The target was an Asp23/Gls24 family envelope stress response protein from Pseudokineococcus: MTAAPAGEPRPGTAPVREAPVEEPTDADRVRAAVLAAPGVVDLHGGPLGEVGTYLPGRRVAGVRLGDGSRPTEVHVVASTAAPLAQTAAAVHAALAPLAALTGPVHVVVGDVAPPGGSVG

The starting binder was a 121-residue nanobody: QVQLVESGGRLVQTGGSLRLSCAASGDTFRINAMGWFRQAPGKEREFVAAIYWESGNAYYADSVAGRFTISRDNAKNTVALQMNSLKPEDTAIYYCAANLRGSRGGNLLYWGQGTQVTVSS

This is the structural model for those sequences.
């Protein structure tokens, strides 16, 4: 028994094509990993906001990917609830699976903030 | 409420040197970083150099690395930019900028009015 379905999209009744979820860029992957690291409150845009990756219509703050001549730079806002060295180590650990895309990583704590942002 | 005043911009010849200064006043106890941007005619403003206030760690655009040096004097609330080996491409209005603690590195920049640097052939 042979079943040979020959499906073609139907003109005029095709499903509305949702814009595909934009594939994460390398900078997006780095940002996500950094934000997941214990002790990180947020990315920090560098001393004057110059650390970032510009993409069409948006910017990934705090991530500047290396290019073989320089390390990938990551700037973070660290929680005051943990020692800074522990947070920096957590960021390095979170980025280790991405080493092929980042190369060597330079983690900078640009500012600190309390956890959760509330005074309690 | 930080005010920034630049000084030192002028005409210099290619290969020359120039030192810019920027003084901060007002709520200076909150300064996290200071530095410089520049804007050449017909171009977008671009980052030049910055220094974290407490640590003194400095960062430079690739186009000026090795030629420019940023420094700060915490007691006077000033930042300086020593510019060596100047090229005509360094011609621009140089703007001092400050970032305050808690701004996440770019959300609360304060700006000076700018000082003109012109590098002639």
């Amino acid at each position: 028994m042979t079943a040979a379905p020959a499906g073609e999209p139907r003109p005029g009744t095709a499903p509305v094509r949702e814009a595909p979820v934009e594939e994460p860029t390398d900078a997006d992957r780095v940002r996500a990993a950094v934000l997941a690291a214990p002790g990180v409150v947020d990315l920090h845009g560098g001393p004057l906001g110059e650390v970032g990756t510009y993409l069409p219509g948006r910017r990934v703050a705090g991530v500047r990917l290396g290019d073989g001549s320089r390390p990938t730079e990551v700037h973070v806002v660290a929680s005051t609830a943990a020692p800074l060295a522990q947070t920096a180590a957590a960021v390095h650990a979170a980025l280790a699976p991405l080493a092929a895309l980042t190369g060597p990583v330079h983690v900078v704590v640009g500012d600190v903030a309390p956890p959760g942002g509330s005074v309690g | 409420q930080v005010q920034l005043v630049e000084s030192g911009g002028r005409l210099v010849q290619t290969g020359g040197s120039l030192r810019l200064s920027c003084a901060a006043s007002g709520d200076t106890f909150r300064i996290n970083a200071m530095g410089w941007f520049r804007q050449a005619p017909g171009k977008e403003r671009e980052f030049v150099a910055a220094i974290y206030w407490e640590s003194g760690n400095a960062y430079y655009a690739d186009s000026v690395a090795g030629r420019f040096t940023i420094s700060r004097d915490n007691a006077k609330n000033t930042v300086a930019l020593q510019m060596n080996s100047l090229k005509p491409e360094d011609t621009a209005i140089y703007y001092c900028a400050a970032n305050l603690r808690g701004s996440r590195g770019g959300n609360l920049l304060y700006w000076g009015q700018g000082t003109q640097v012109t590098v002639s052939s």

The site centred on a target loop running from His44 to Val51, beside strands carrying Asp42, His75, Val108 and Asp111. The binder surrounded the loop's nonpolar Pro47 and Leu48, while its Tyr52 spanned loop and strands and its Arg104 formed a salt bridge with target Asp42. Numbering is sequential along each chain and follows no antibody scheme. All structures and binding effects described here were computed, and none was measured.

The first candidate combined Glu54Ile and Tyr59Ile in CDR2, and its predicted affinity rose far above that of the starting design. Ile59 lay against target Pro47 and His75, as the tyrosine had, while position 54 made no lasting contact in either form. The pose shifted, bringing binder Asn57 against target Val108 and binder Arg104 against target Val77. The smaller side chain may have let the binder settle more snugly, although neither swap was tested alone. This candidate became the current lead.

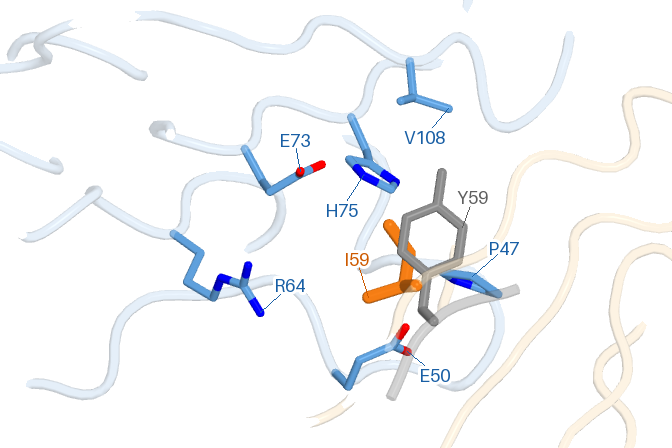
Tyr59Ile, with the old side chain gray, the new one orange, and target residues including Pro47, Glu73 and His75 blue. Each close-up shows one of several predicted models, with close polar atoms joined by dashes; a bond that most other predictions lack is treated as absent in the text.

With Gly102Ile and Leu109Phe installed in CDR3, the nanobody was predicted to be far inferior to the current lead. Phe109 still touched target Leu48, but Ile102 lacked the glycine's backbone hydrogen bond to target Asp111. Binder Asn32 also lost its hydrogen bond to target Gly110, and binder Arg104 its salt bridge to Asp42 and backbone bond to Gly45. Glycine allows backbone shapes that branched residues resist, so a distorted CDR3 was one plausible cause.

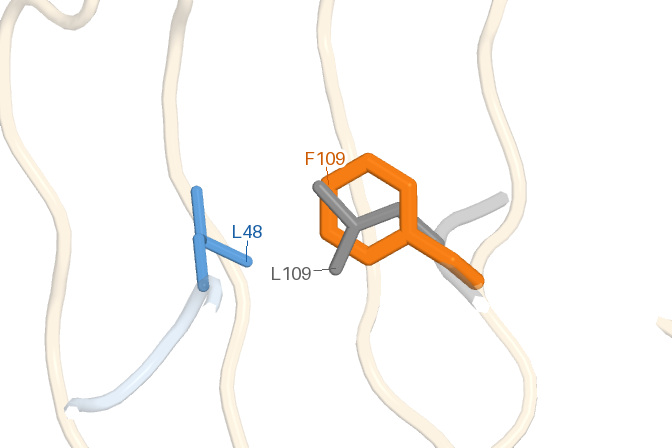
Leu109Phe beside target Leu48.

The pairing of Gly35Ala and Leu109Arg hurt modelled binding severely. In the current lead, binder Gly35 in CDR1 grazed target Leu48 and Leu109 rested against it. The candidate could not be placed reliably on the target, so its contacts were unknown. A charge beside that nonpolar leucine, or an added methyl group in a tight space, could have spoiled the fit.

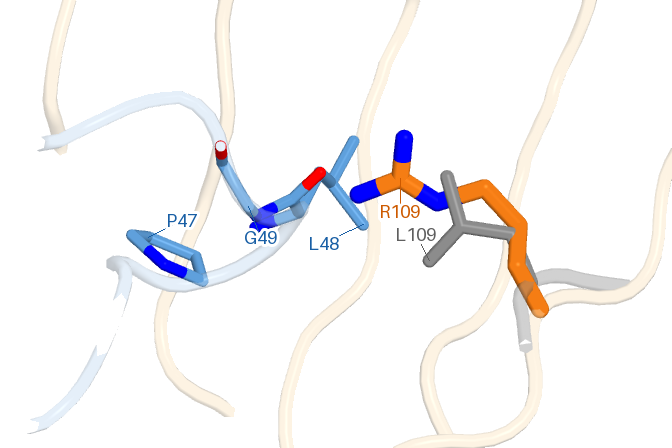
Leu109Arg overlaid on the current lead's pose, with target Pro47, Leu48 and Gly49.

For the candidate carrying Met34Phe, Arg104Phe and Leu109Phe, computed affinity sank far below the current lead's. Binder positions 34 and 109 met target Leu48 much as before, and Ile59 gained a contact with target Glu50. Phe104 preserved the packing against target Asp42 and Val77 and the backbone bond to Gly45, but could not form the salt bridge. This suggested that packing was no substitute for the charge, though the other swaps may have contributed.

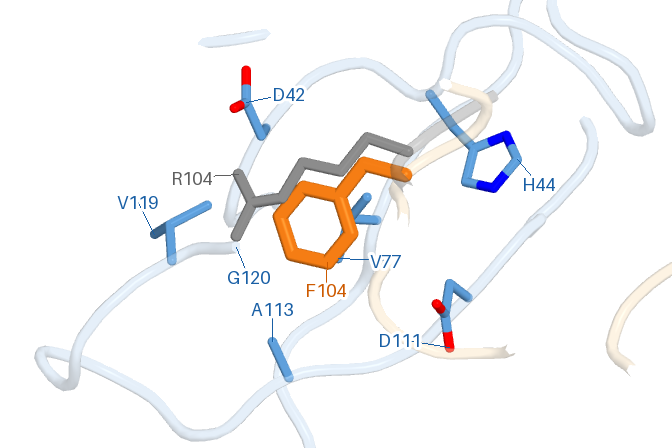
Arg104Phe among target residues including Asp42, His44, Val77 and Asp111.

With Asn32Phe, Tyr52Arg and Gly105Thr in place, the design was expected to be a much poorer binder than the current lead. No dependable pose emerged. All three original residues had made hydrogen bonds to the target: Asn32 to the Gly110 backbone, Tyr52 to His44 and His75, and Gly105, through its own backbone, to His44. The swaps put that network at risk in every CDR at once, so none could be singled out.

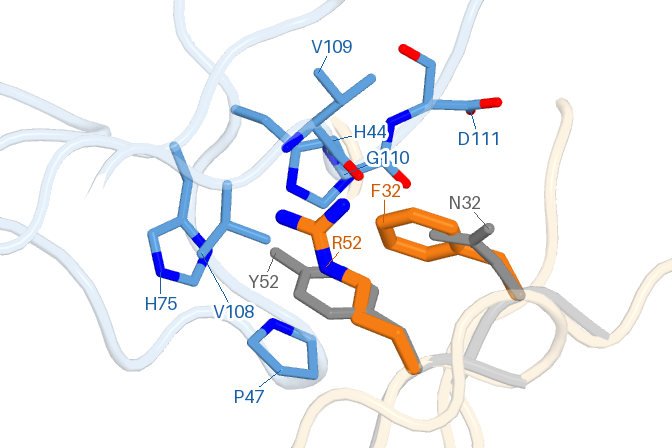
Tyr52Arg and Asn32Phe overlaid on the current lead's pose, near target His44, His75 and Gly110.

Together, Asn32Gly, Gly102Asn and Arg104Asp greatly weakened predicted binding. The original residues had held target Gly110, Asp111 and Asp42, respectively, and the candidate's placement was uncertain. In the old pose, Asp104 would have faced target Asp42, probably turning an attraction into a repulsion, while Gly32 would have had no side chain to offer for hydrogen bonding.

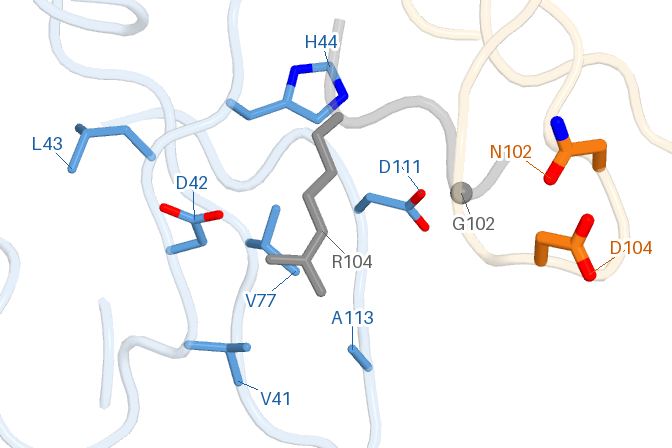
Arg104Asp and Gly102Asn overlaid on the current lead's pose, near target Asp42, His44 and Asp111.

The Tyr52Gln candidate's predicted affinity fell far below the current lead's. Besides bonding to target His44 and His75, the tyrosine had packed against them and against Gly46, Pro47, Val108 and Gly110. Without it, no convincing pose was found. Glutamine can make hydrogen bonds but has no broad ring, so this single swap suggested that the tyrosine's shape and reach mattered.

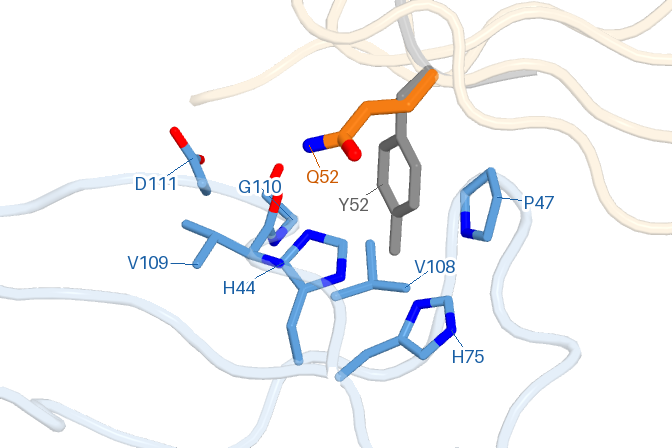
Tyr52Gln overlaid on the current lead's pose, near target His44, Pro47, His75 and Val108.

With Tyr52Leu and Ile59Thr installed, the nanobody was modelled as a far weaker binder. Its position on the target was again unresolved. Leucine kept nonpolar character at 52 but gave up the ring and hydroxyl, while threonine offered target Pro47 and His75 less nonpolar surface than isoleucine had. The result fitted a need for tyrosine at 52, without excluding a cost at 59.

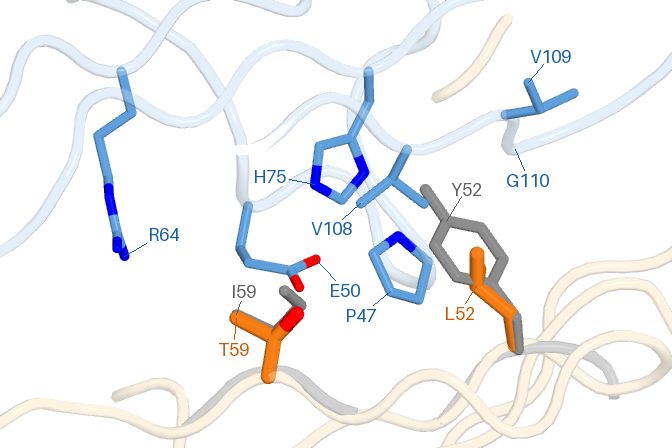
Tyr52Leu and Ile59Thr overlaid on the current lead's pose, near target Pro47, His75 and Val108.

The combination of Ala33Tyr, Ile59Thr and Gly105His did heavy damage to computed binding. Binder Ala33 and Ile59 had both touched target Pro47, and Gly105 had brought the binder's backbone up to target His44. Large rings at 33 and 105 may have crowded the target loop, but there was no trustworthy pose in which to check this.

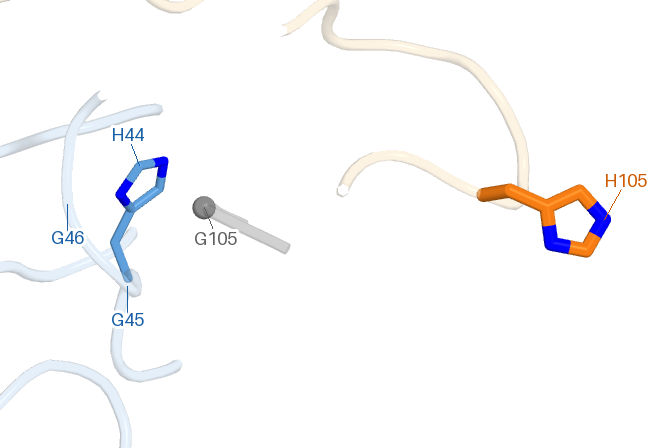
Gly105His overlaid on the current lead's pose, with target His44, Gly45 and Gly46.

The next candidate carried Ile59Tyr, Arg101Tyr and Gly105Ser, and its expected affinity dropped far below the current lead's. It restored the starting tyrosine beside target Pro47, replaced an arginine that only brushed target Asp111, and added a side chain near target His44. Its binding geometry remained unclear. Threonine, histidine and serine at 105 had now all accompanied large losses, hinting at a preference for glycine, though always alongside other swaps.

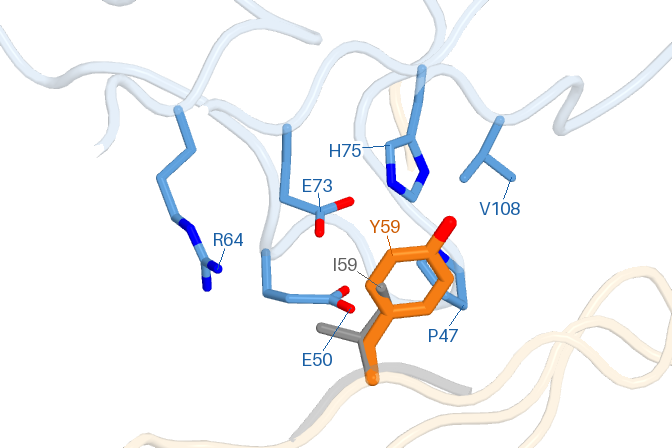
Ile59Tyr overlaid on the current lead's pose, near target Pro47, Glu73 and His75.

With Asn99Glu installed in CDR3, the design was predicted to be a better binder than the current lead. Asn99 had hydrogen-bonded to the backbone of target Pro47, whereas Glu99 bonded to the backbone of Leu48 and also packed against that residue. Binder Ile59 gained contact with target Val51, while Ala97 eased away from Leu48. The longer side chain probably suited the loop because its carboxylate could accept a backbone hydrogen bond while its carbon stem met the leucine. This candidate became the current lead.

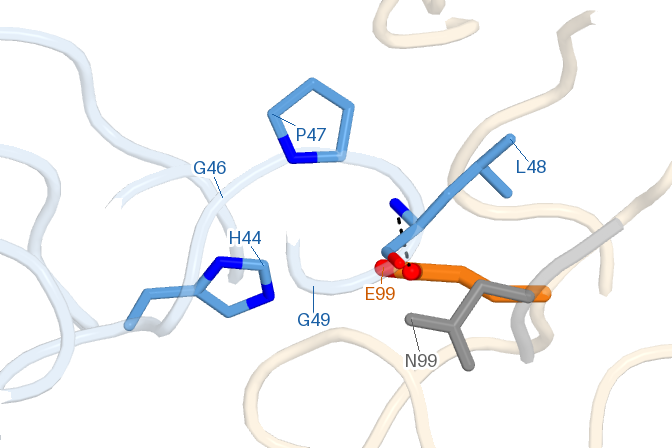
Asn99Glu beside target loop residues including His44, Pro47 and Leu48.

The Ala97His swap sharply reduced predicted binding. This alanine, at the base of CDR3, now made only glancing contact with target Leu48, yet the histidine candidate had no reliable pose. The ring was probably too large or too polar for the space, a reminder that a light contact need not mean room to grow.

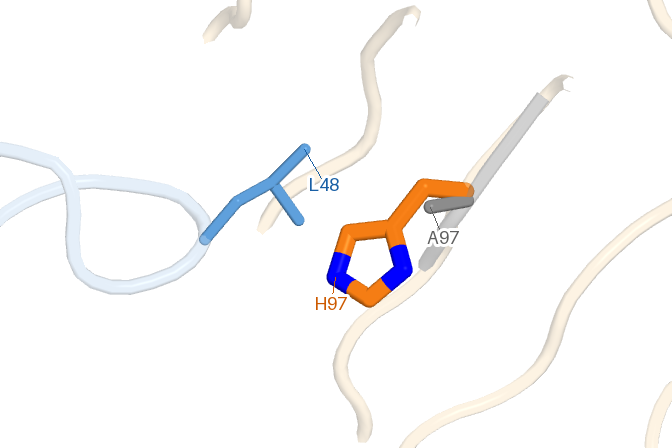
Ala97His overlaid on the current lead's pose, with target Leu48.

The Gly102Asn candidate's modelled affinity fell below the current lead's. The backbone bond to target Asp111 vanished, as did binder Asn32's bond to Gly110 and binder Arg104's packing and salt bridge with Asp42. Elsewhere, binder Tyr60 gained a backbone bond to target Arg64, but binder Asp62 came near the like-charged target Asp67. The losses echoed those seen with isoleucine at 102, suggesting that glycine there helped hold the neighbouring contacts in place.

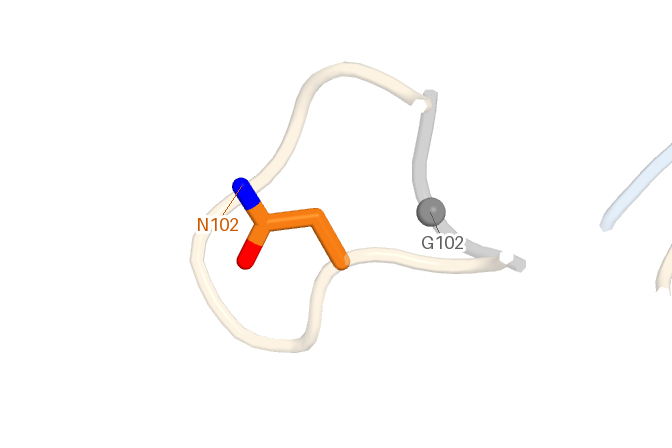
Gly102Asn, with the earlier binder overlaid on the candidate's pose.

With Leu100Ala, Asn107Gly and Leu108Lys in CDR3, the nanobody was computed to be far inferior to the current lead. None of these positions touched the target consistently, before or after. Even so, binder Asn32 and Gly102 lost their hydrogen bonds to target Gly110 and Asp111, and Arg104 lost its packing against Asp42. The effect was presumably indirect, through the shape of CDR3.

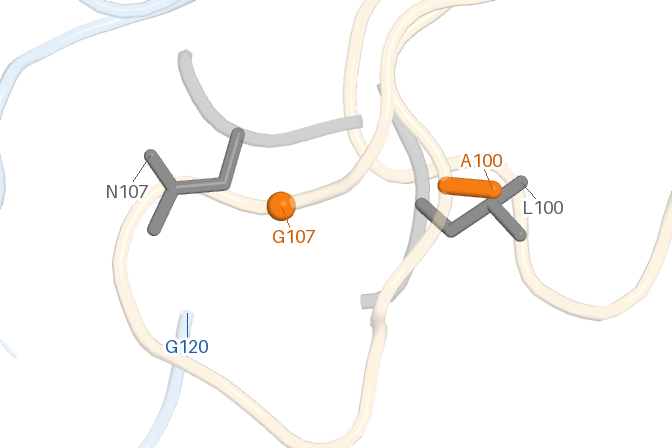
Asn107Gly and Leu100Ala, with target Gly120.

The set of Trp53Leu, Asn107Gly and Leu108Lys helped predicted binding. These positions also made no stable target contact in either form, so the contacts did not explain the gain. Because two swaps were shared with the previous candidate, Leu100Ala became the likeliest cause of that earlier loss, although a rescue by Trp53Leu in CDR2 was also possible. All three swaps passed into the current lead.

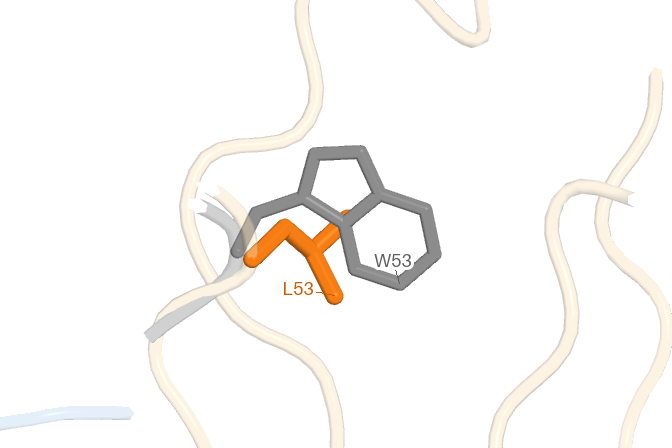
Trp53Leu on the binder.

The Asn32Lys candidate's predicted affinity sank far below the current lead's. Asn32 in CDR1 had hydrogen-bonded to the backbone of target Gly110, and with lysine there the binder could not be positioned with any certainty. A long, charged side chain probably could not reproduce the short amide's geometry.

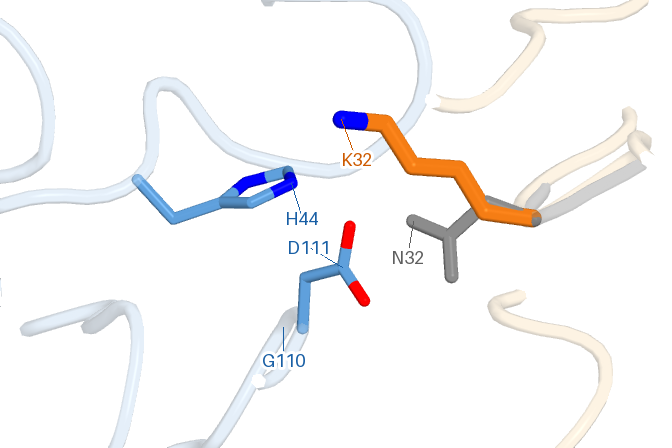
Asn32Lys overlaid on the current lead's pose, with target His44, Gly110 and Asp111.

The best design overall carried Trp53Leu, Glu54Ile, Tyr59Ile, Asn99Glu, Asn107Gly and Leu108Lys. Its interface was modelled with confidence, and it was predicted to bind far better than the starting nanobody.

Its sequence was: QVQLVESGGRLVQTGGSLRLSCAASGDTFRINAMGWFRQAPGKEREFVAAIYLISGNAIYADSVAGRFTISRDNAKNTVALQMNSLKPEDTAIYYCAAELRGSRGGGKLYWGQGTQVTVSS

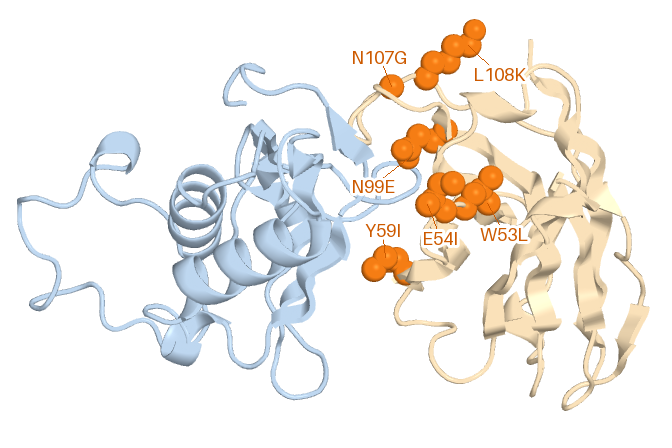
The whole final complex, with the target pale blue, the binder pale orange and the side chains that differ from the start as orange spheres.

Taken together, the predictions favored a binder that fitted closely around target Pro47 and Leu48, using small alanines at 33, 50 and 97 and nonpolar Phe37 and Leu109. They favored Tyr52 bridging target His44 and His75, and Glu99 bonding to the Leu48 backbone and, in the final model, to His44. That model also placed the compact, nonpolar Ile59 against target Pro47, Val51, Glu73 and His75, and paired binder Asp62 with target Arg70. Along the polar edge of the site, the preferred binder residues were Asn32 for target Gly110, a positive Arg104 for Asp42, and glycines at 102 and probably 105 for backbone bonds to Asp111 and His44.

The predictions argued against replacing Tyr52 or Asn32 and against enlarging Ala97 or Gly102. Less directly, from combined swaps, they discouraged bulk at 33 or 105, a charge at 109, removing the charge at 104, and trimming Leu100, which may have supported the interface without being part of it.